A nanobody against a clostridial ribonuclease P protein

The surface covered by this nanobody lay mainly on two helices of the ribonuclease P protein component from Clostridia, together with its C-terminal tail. It mixed charged and polar side chains with a few aromatic and aliphatic ones. All structures were computed, and every effect on binding was estimated from those models rather than measured.

Target sequence: MKNALKREKDFNYVFNKGKRVGCRTLTMVYAKSNELKVGFCVSKKHGKAVKRNYVKRVLRSAFHEYSKTLGDYYIAFIPKIRDTYCLKEISKDMQYLFSKENLFK

Starting nanobody: EVQLVESGGGVVQPGGSLRLSCAASGSISNIKSMAWYRQAPGKQRELVALIGRFGTTHSADSVKGRFTISRVNAKDTVYLQMNSLRPEDTALYYCYMRRLENGDSVDYWGQGTLVTVSS

In silico complex, binder last:
Amino acid sequence: MKNALKREKDFNYVFNKGKRVGCRTLTMVYAKSNELKVGFCVSKKHGKAVKRNYVKRVLRSAFHEYSKTLGDYYIAFIPKIRDTYCLKEISKDMQYLFSKENLFK
Amino acid sequence: EVQLVESGGGVVQPGGSLRLSCAASGSISNIKSMAWYRQAPGKQRELVALIGRFGTTHSADSVKGRFTISRVNAKDTVYLQMNSLRPEDTALYYCYMRRLENGDSVDYWGQGTLVTVSS
């Protein structure tokens, strides 16, 4: 993924300095930066490896729709614990969070 | 190739209304989002309004409550209803569409339609 947050220090920066906002399906943590990077924090609480990969795929697909229209931020998404993860709900919630926090440029 | 064609721009008095439209010249599959941008002389291009693939909308704070983005069921036509127009809305307005292409995206831009708001 082109815009991936990879380094532990970049995750630490977002979690220590970032603003936390939540909605029904997601928690978003973000901080202003010089580039757009995104991380999907999917843990063993969300399921086994197959489930976690599916959840990451849904999150990635939803994010990809908006990546061109976003400003320069480090962003971490933490999905809420749920039985199912629907692209429609996740996509709408991402757009809501981006709009509410004025992350579109 | 696919081309985006804007229309509806023009000259209008403050307080007036305009409706911009944008259509793709061909069929575009897998459109994810559509948007309107604008660029005034000497300023950076800015997002005006966006509509997602599932129909949810966003408008910039500067136009919120005055401008409404919408799209037709066919998904290849987008509108911008512009009410209560102000001189600072004067700009070249660009249509933008994004589609999914084999794990990547393809972005389409129109050439722009001029909106002038003056007394």
């Amino acid at each position: 993924m082109k815009n991936a947050l990879k380094r532990e220090k970049d995750f630490n920066y977002v979690f220590n300095k970032g603003k936390r906002v939540g909605c029904r399906t997601l928690t978003m943590v973000y901080a202003k930066s010089n580039e757009l990077k995104v991380g999907f924090c999917v843990s063993k609480k969300h399921g086994k490896a197959v489930k976690r990969n599916y959840v990451k795929r849904v999150l990635r697909s939803a994010f990809h729709e908006y990546s061109k229209t976003l400003g320069d931020y480090y962003i971490a998404f933490i999905p809420k614990i749920r039985d199912t993860y629907c692209l429609k709900e996740i996509s709408k919630d991402m757009q809501y969070l981006f709009s509410k926090e004025n992350l579109f440029k | 190739e696919v081309q985006l064609v804007e229309s509806g721009g023009g000259v209008v008095q403050p307080g007036g209304s305009l409706r911009l439209s944008c259509a793709a010249s061909g069929s575009i599959s897998n459109i994810k989002s559509m948007a309107w941008y604008r660029q005034a002389p000497g300023k950076q291009r800015e997002l005006v309004a966006l509509i997602g693939r599932f129909g949810t909308t966003h408008s910039a704070d500067s136009v919120k409550g005055r401008f409404t983005i919408s799209r037709v069921n066919a998904k290849d036509t987008v509108y911008l209803q512009m009410n209560s127009l102000r001189p600072e809305d004067t700009a070249l307005y660009y249509c933008y569409m994004r589609r999914l292409e084999n794990g990547d995206s393809v972005d389409y831009w129109g050439q722009g339609t001029l909106v002038t708001v003056s007394s």

Residues are numbered sequentially along each chain, without an antibody numbering scheme. In the starting model, the nanobody's CDR1 met target E65, CDR3 lay along H64, S67 and K68, and CDR2 reached from E65 to the second helix and the tail. Framework L47 rested against target F104. Each variant was made from the best design so far, the template, and compared with it.

The R53N variant, in CDR2, was predicted to bind more weakly. Asparagine kept the backbone hydrogen bond to target E65, but the arginine's packing against that residue disappeared, as did the packing of nanobody S33. A short amide probably could not cover the glutamate as the long, positive side chain had.

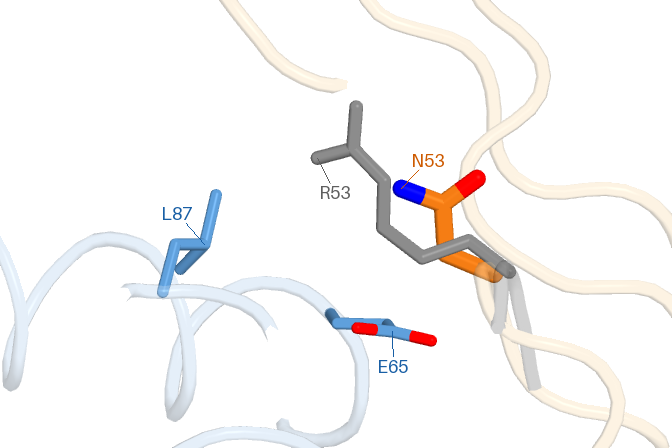
R53N near target E65 and L87, with the old side chain in gray, the new one in orange and target residues in blue. Here and below, any dashes link polar atoms that lie close in one sampled model; the description keeps to bonds found in a majority of the models.

L50R, also in CDR2, made predicted binding much weaker. The leucine had rested against target Y66 and T69, whereas the arginine variant could not be placed reliably on the target. A longer, charged side chain was presumably hard to accommodate against that ring and methyl group.

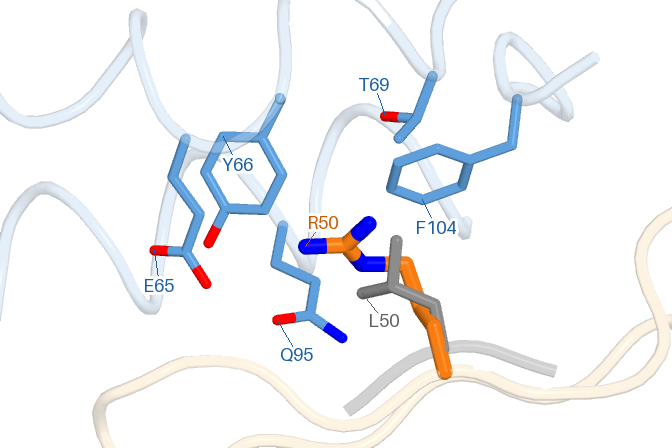
L50R with target E65, Y66, T69, Q95 and F104.

With R99A and D107S together in CDR3, the nanobody was predicted to bind more tightly. Position 99 made no consistent target contact before or after, and either residue at 107 only grazed target K68. Elsewhere, nanobody S33 gained a backbone hydrogen bond to target E65, and R98 gained packing against the same glutamate. The effect may have been indirect, through the shape of the loop. This variant became the template.

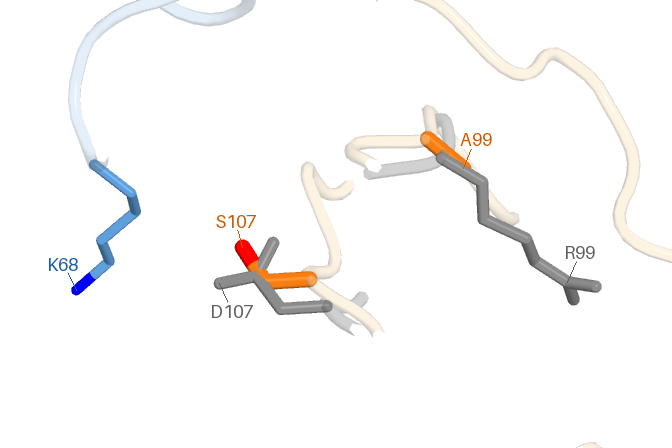
R99A and D107S, shown with target K68.

Combining K32N in CDR1 with G52K in CDR2 gave far weaker predicted binding. The lysine at 32 had lain against target E65, and the glycine had sat at the edge of contact with E65, Y66 and Q95. No dependable model of the complex emerged. Crowding by the new lysine was a plausible cause, but the two substitutions could not be separated.

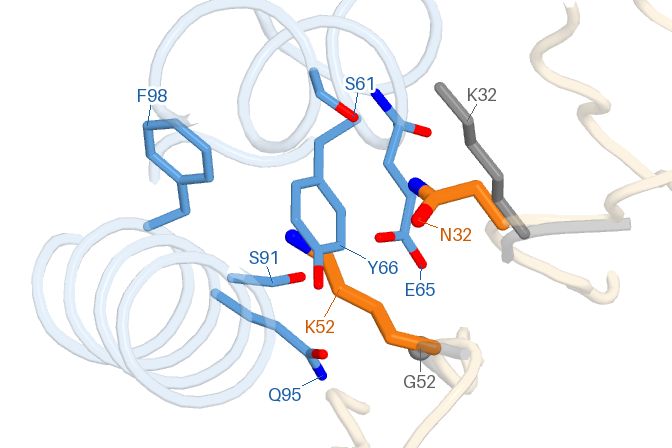
K32N and G52K laid onto the template's pose, with target S61, E65, Y66, S91, Q95 and F98.

The reversion S107D left predicted binding about the same. Aspartate, like serine, only brushed target K68. Nanobody R53 gained a hydrogen bond to target S61, while S33 lost its backbone bond to E65. Since this variant differed from the start only by R99A, that substitution probably supplied most of the earlier gain. The template kept S107.

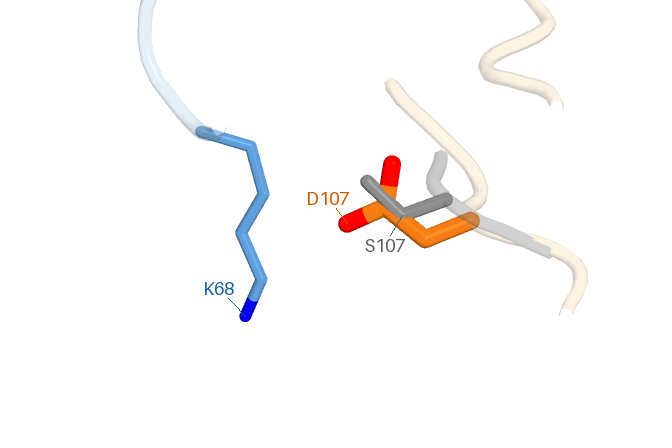
S107D beside target K68.

R53F weakened predicted binding. In the template's model, the arginine formed a salt bridge with target E65 and lay against both E65 and L87. Phenylalanine retained only the backbone hydrogen bond, as asparagine had. Bulk alone was apparently no substitute for a flexible, positively charged side chain.

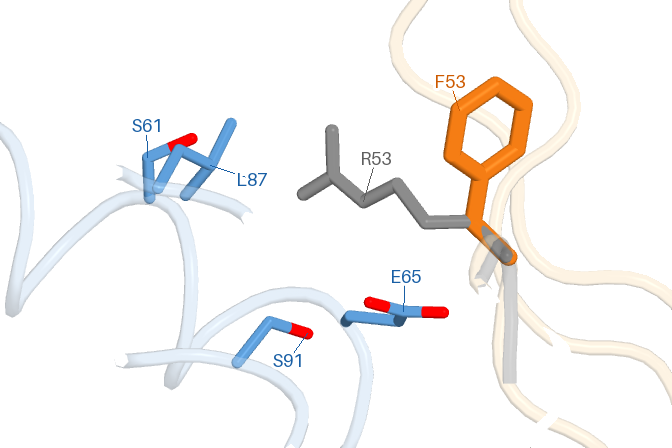
R53F with target S61, E65, L87 and S91.

The L50F variant was predicted to bind much more weakly. The ring touched the same target residues as the template's leucine: Y66, T69 and Q95. Nanobody S105 even gained packing and a hydrogen bond with target H64, although S33 lost its backbone bond to E65. These contacts did not explain so large a drop, but the rigid ring may have fitted the space poorly.

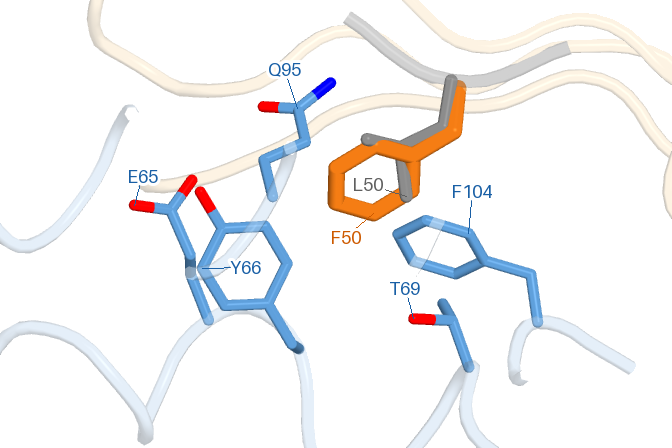
L50F among target E65, Y66, T69, Q95 and F104.

Predicted binding was also far weaker for L50Y paired with S107E. Tyrosine kept the leucine's partners and added packing and a hydrogen bond to target E65, while the new glutamate settled against target K68. Nanobody R98 gained hydrogen bonds to H64 and the E65 backbone, but S33 lost both of its bonds to E65, and F54 lost contact with target L87. S107E was never tested alone, yet the decline matched the other enlargements at position 50, suggesting that extra bulk there disturbed neighbouring contacts.

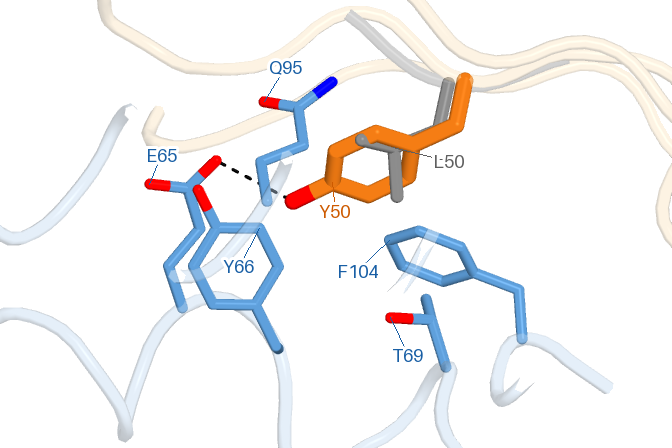
The L50Y substitution of this pair, with target E65, Y66, T69, Q95 and F104.

F54I, in CDR2, sharply weakened predicted binding. The phenylalanine had spread across target L87, K88, S91 and K92 on the second helix, and with isoleucine the nanobody's placement became uncertain. A smaller, branched side chain probably could not span that patch.

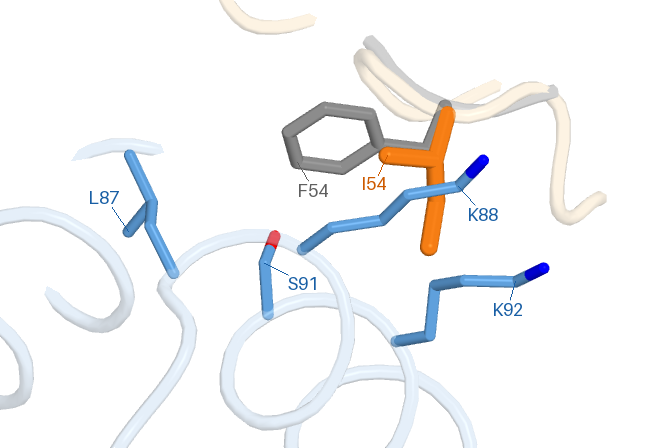
F54I laid onto the template's pose, with target L87, K88, S91 and K92.

The F54M variant was likewise predicted to bind far more weakly. Methionine is hydrophobic and more flexible than isoleucine, but it too gave no trustworthy arrangement of the complex. Together, the two results suggested a need for a broad, flat ring against the target's leucine and the aliphatic stems of its lysines.

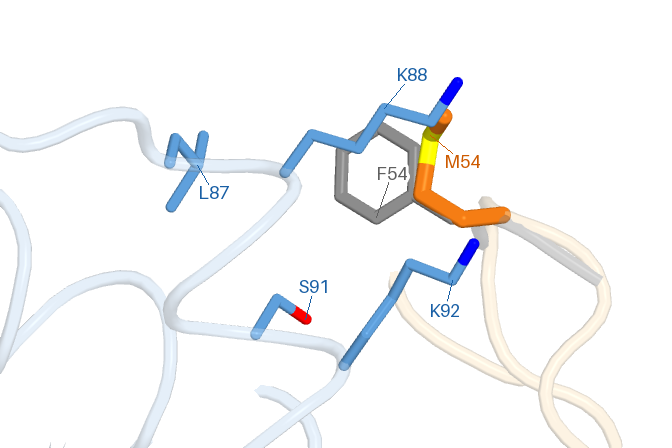
F54M superimposed on the template's pose, with target L87, K88, S91 and K92.

For H58Y, in CDR2, predicted binding was much weaker. Tyrosine still lay against target S99 and F104 but lacked the histidine's hydrogen bond to S99. Nanobody T56 gained packing with target Q95 while losing a hydrogen bond to it and contact with K92, and S33 lost its backbone bond to E65. The larger ring seemed to preserve local packing at the expense of the polar network.

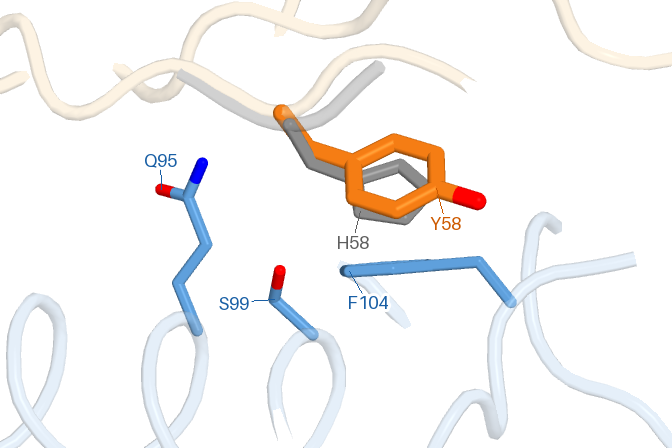
H58Y with target Q95, S99 and F104.

The CDR1 substitution K32L was predicted to tighten binding. Both side chains rested against target E65, so the contacts offered no clear explanation. The lysine had made no salt bridge, and leucine may have covered the glutamate's methylene groups without the cost of partly burying a charge. L32 was carried into the template.

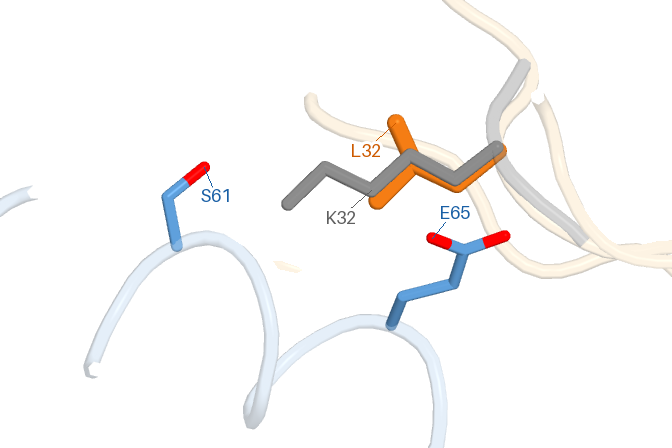
K32L near target S61 and E65.

S105Y, in CDR3, strengthened predicted binding. The template's serine had scarcely reached target H64, whereas tyrosine made packing contact with it. The larger aromatic side chain probably closed a gap and offered the imidazole a complementary surface. The template now included Y105.

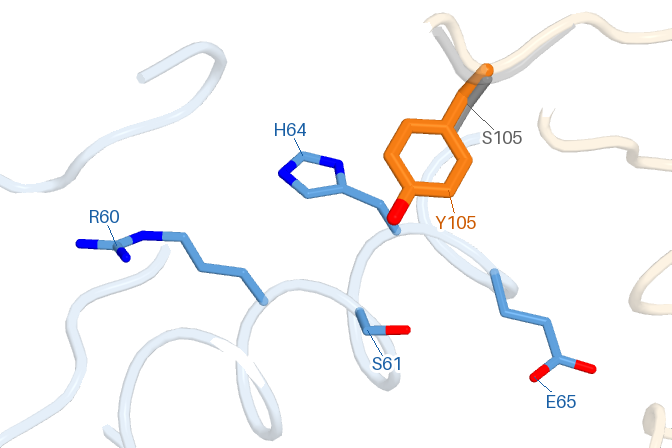
S105Y with target R60, S61, H64 and E65.

With T57Y, in CDR2, predicted binding was essentially unchanged. Both residues only skimmed target Q95, although nanobody S33 picked up contact with target Y66. The added ring apparently found little to cover, and T57 was retained.

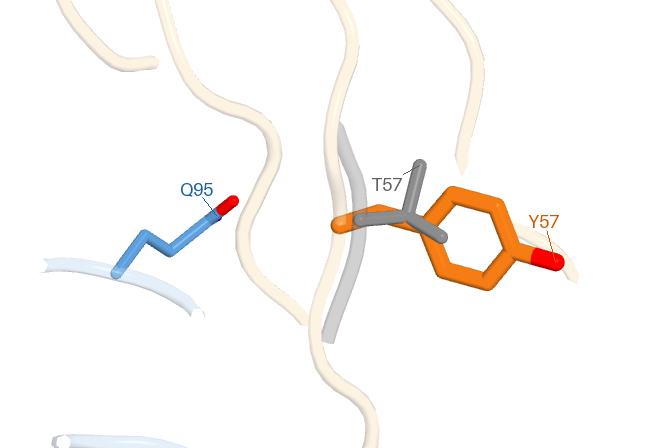
T57Y beside target Q95.

Y96F, at the base of CDR3, made little difference to predicted binding. Either ring leaned on target T69, and nanobody L50 gained contact with target Q95. The tyrosine hydroxyl thus appeared dispensable, but removing it brought no clear benefit, so Y96 stayed.

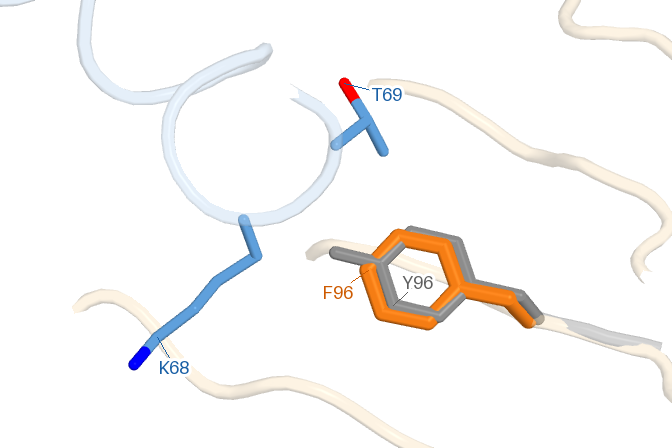
Y96F with target K68 and T69.

The CDR2 pair G52D and T57N was predicted to bind more weakly. Where glycine had made only marginal contact, aspartate lay against target Y66 and hydrogen-bonded to Y66 and Q95. N57 and H58 of the nanobody gained backbone bonds to Q95, T56 gained packing there, and L47 formed a backbone bond with target K105. However, nanobody L50 lost contact with target F104, and both F54 and T56 lost K92. The new polar contacts may not have repaid the lost packing and the burial of a carboxylate, though neither substitution was tested alone.

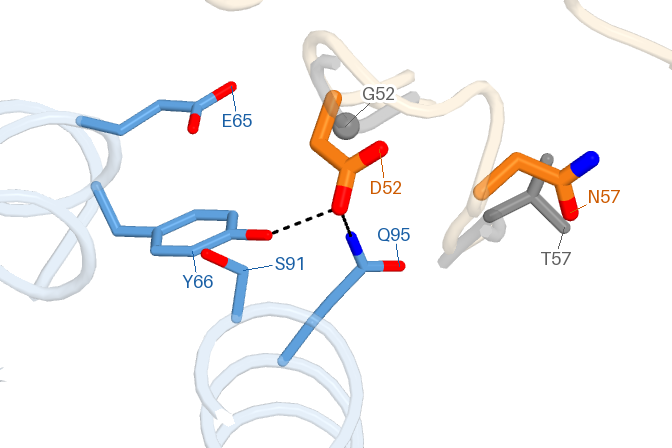
G52D and T57N with target E65, Y66, S91 and Q95.

The best design overall carried K32L, R99A, S105Y and D107S. Its interface was modelled with confidence, and it was predicted to bind much more tightly than the starting nanobody.

Final nanobody: EVQLVESGGGVVQPGGSLRLSCAASGSISNILSMAWYRQAPGKQRELVALIGRFGTTHSADSVKGRFTISRVNAKDTVYLQMNSLRPEDTALYYCYMRALENGDYVSYWGQGTLVTVSS

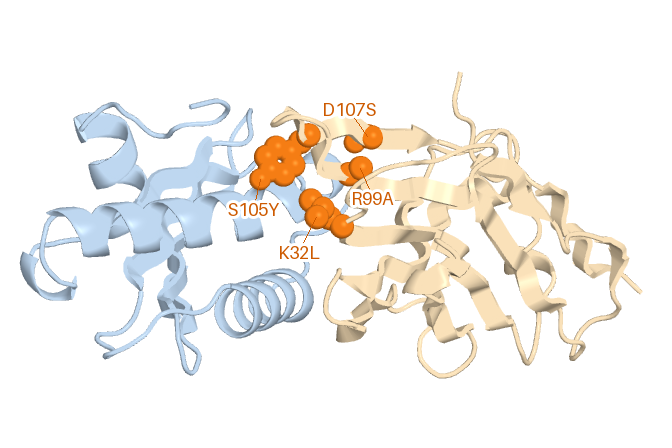
The whole final complex, with the target in pale blue, the nanobody in pale orange and the side chains that differ from the start as orange spheres.

For this target, the predictions favored keeping the CDR2 core: a leucine-sized side chain at 50 against target Y66, T69 and F104, arginine at 53 beside E65, phenylalanine at 54 across L87, K88, S91 and K92, and histidine at 58 bonding to S99. Nanobody S33, T56 and R98 supplied further hydrogen bonds and L47 covered target F104, though none of these was varied. Around that core, the models preferred leucine at 32 against target E65, tyrosine at 105 against H64, and probably alanine over arginine at 99. Positions 57, 96 and 107 each tolerated the single substitution tried there. The predictions argued against enlarging 50 or 58, replacing the arginine at 53, or removing the ring at 54, and more tentatively against adding a charged side chain at 52. Extra hydrogen bonds did not improve predicted binding where established packing was lost with them.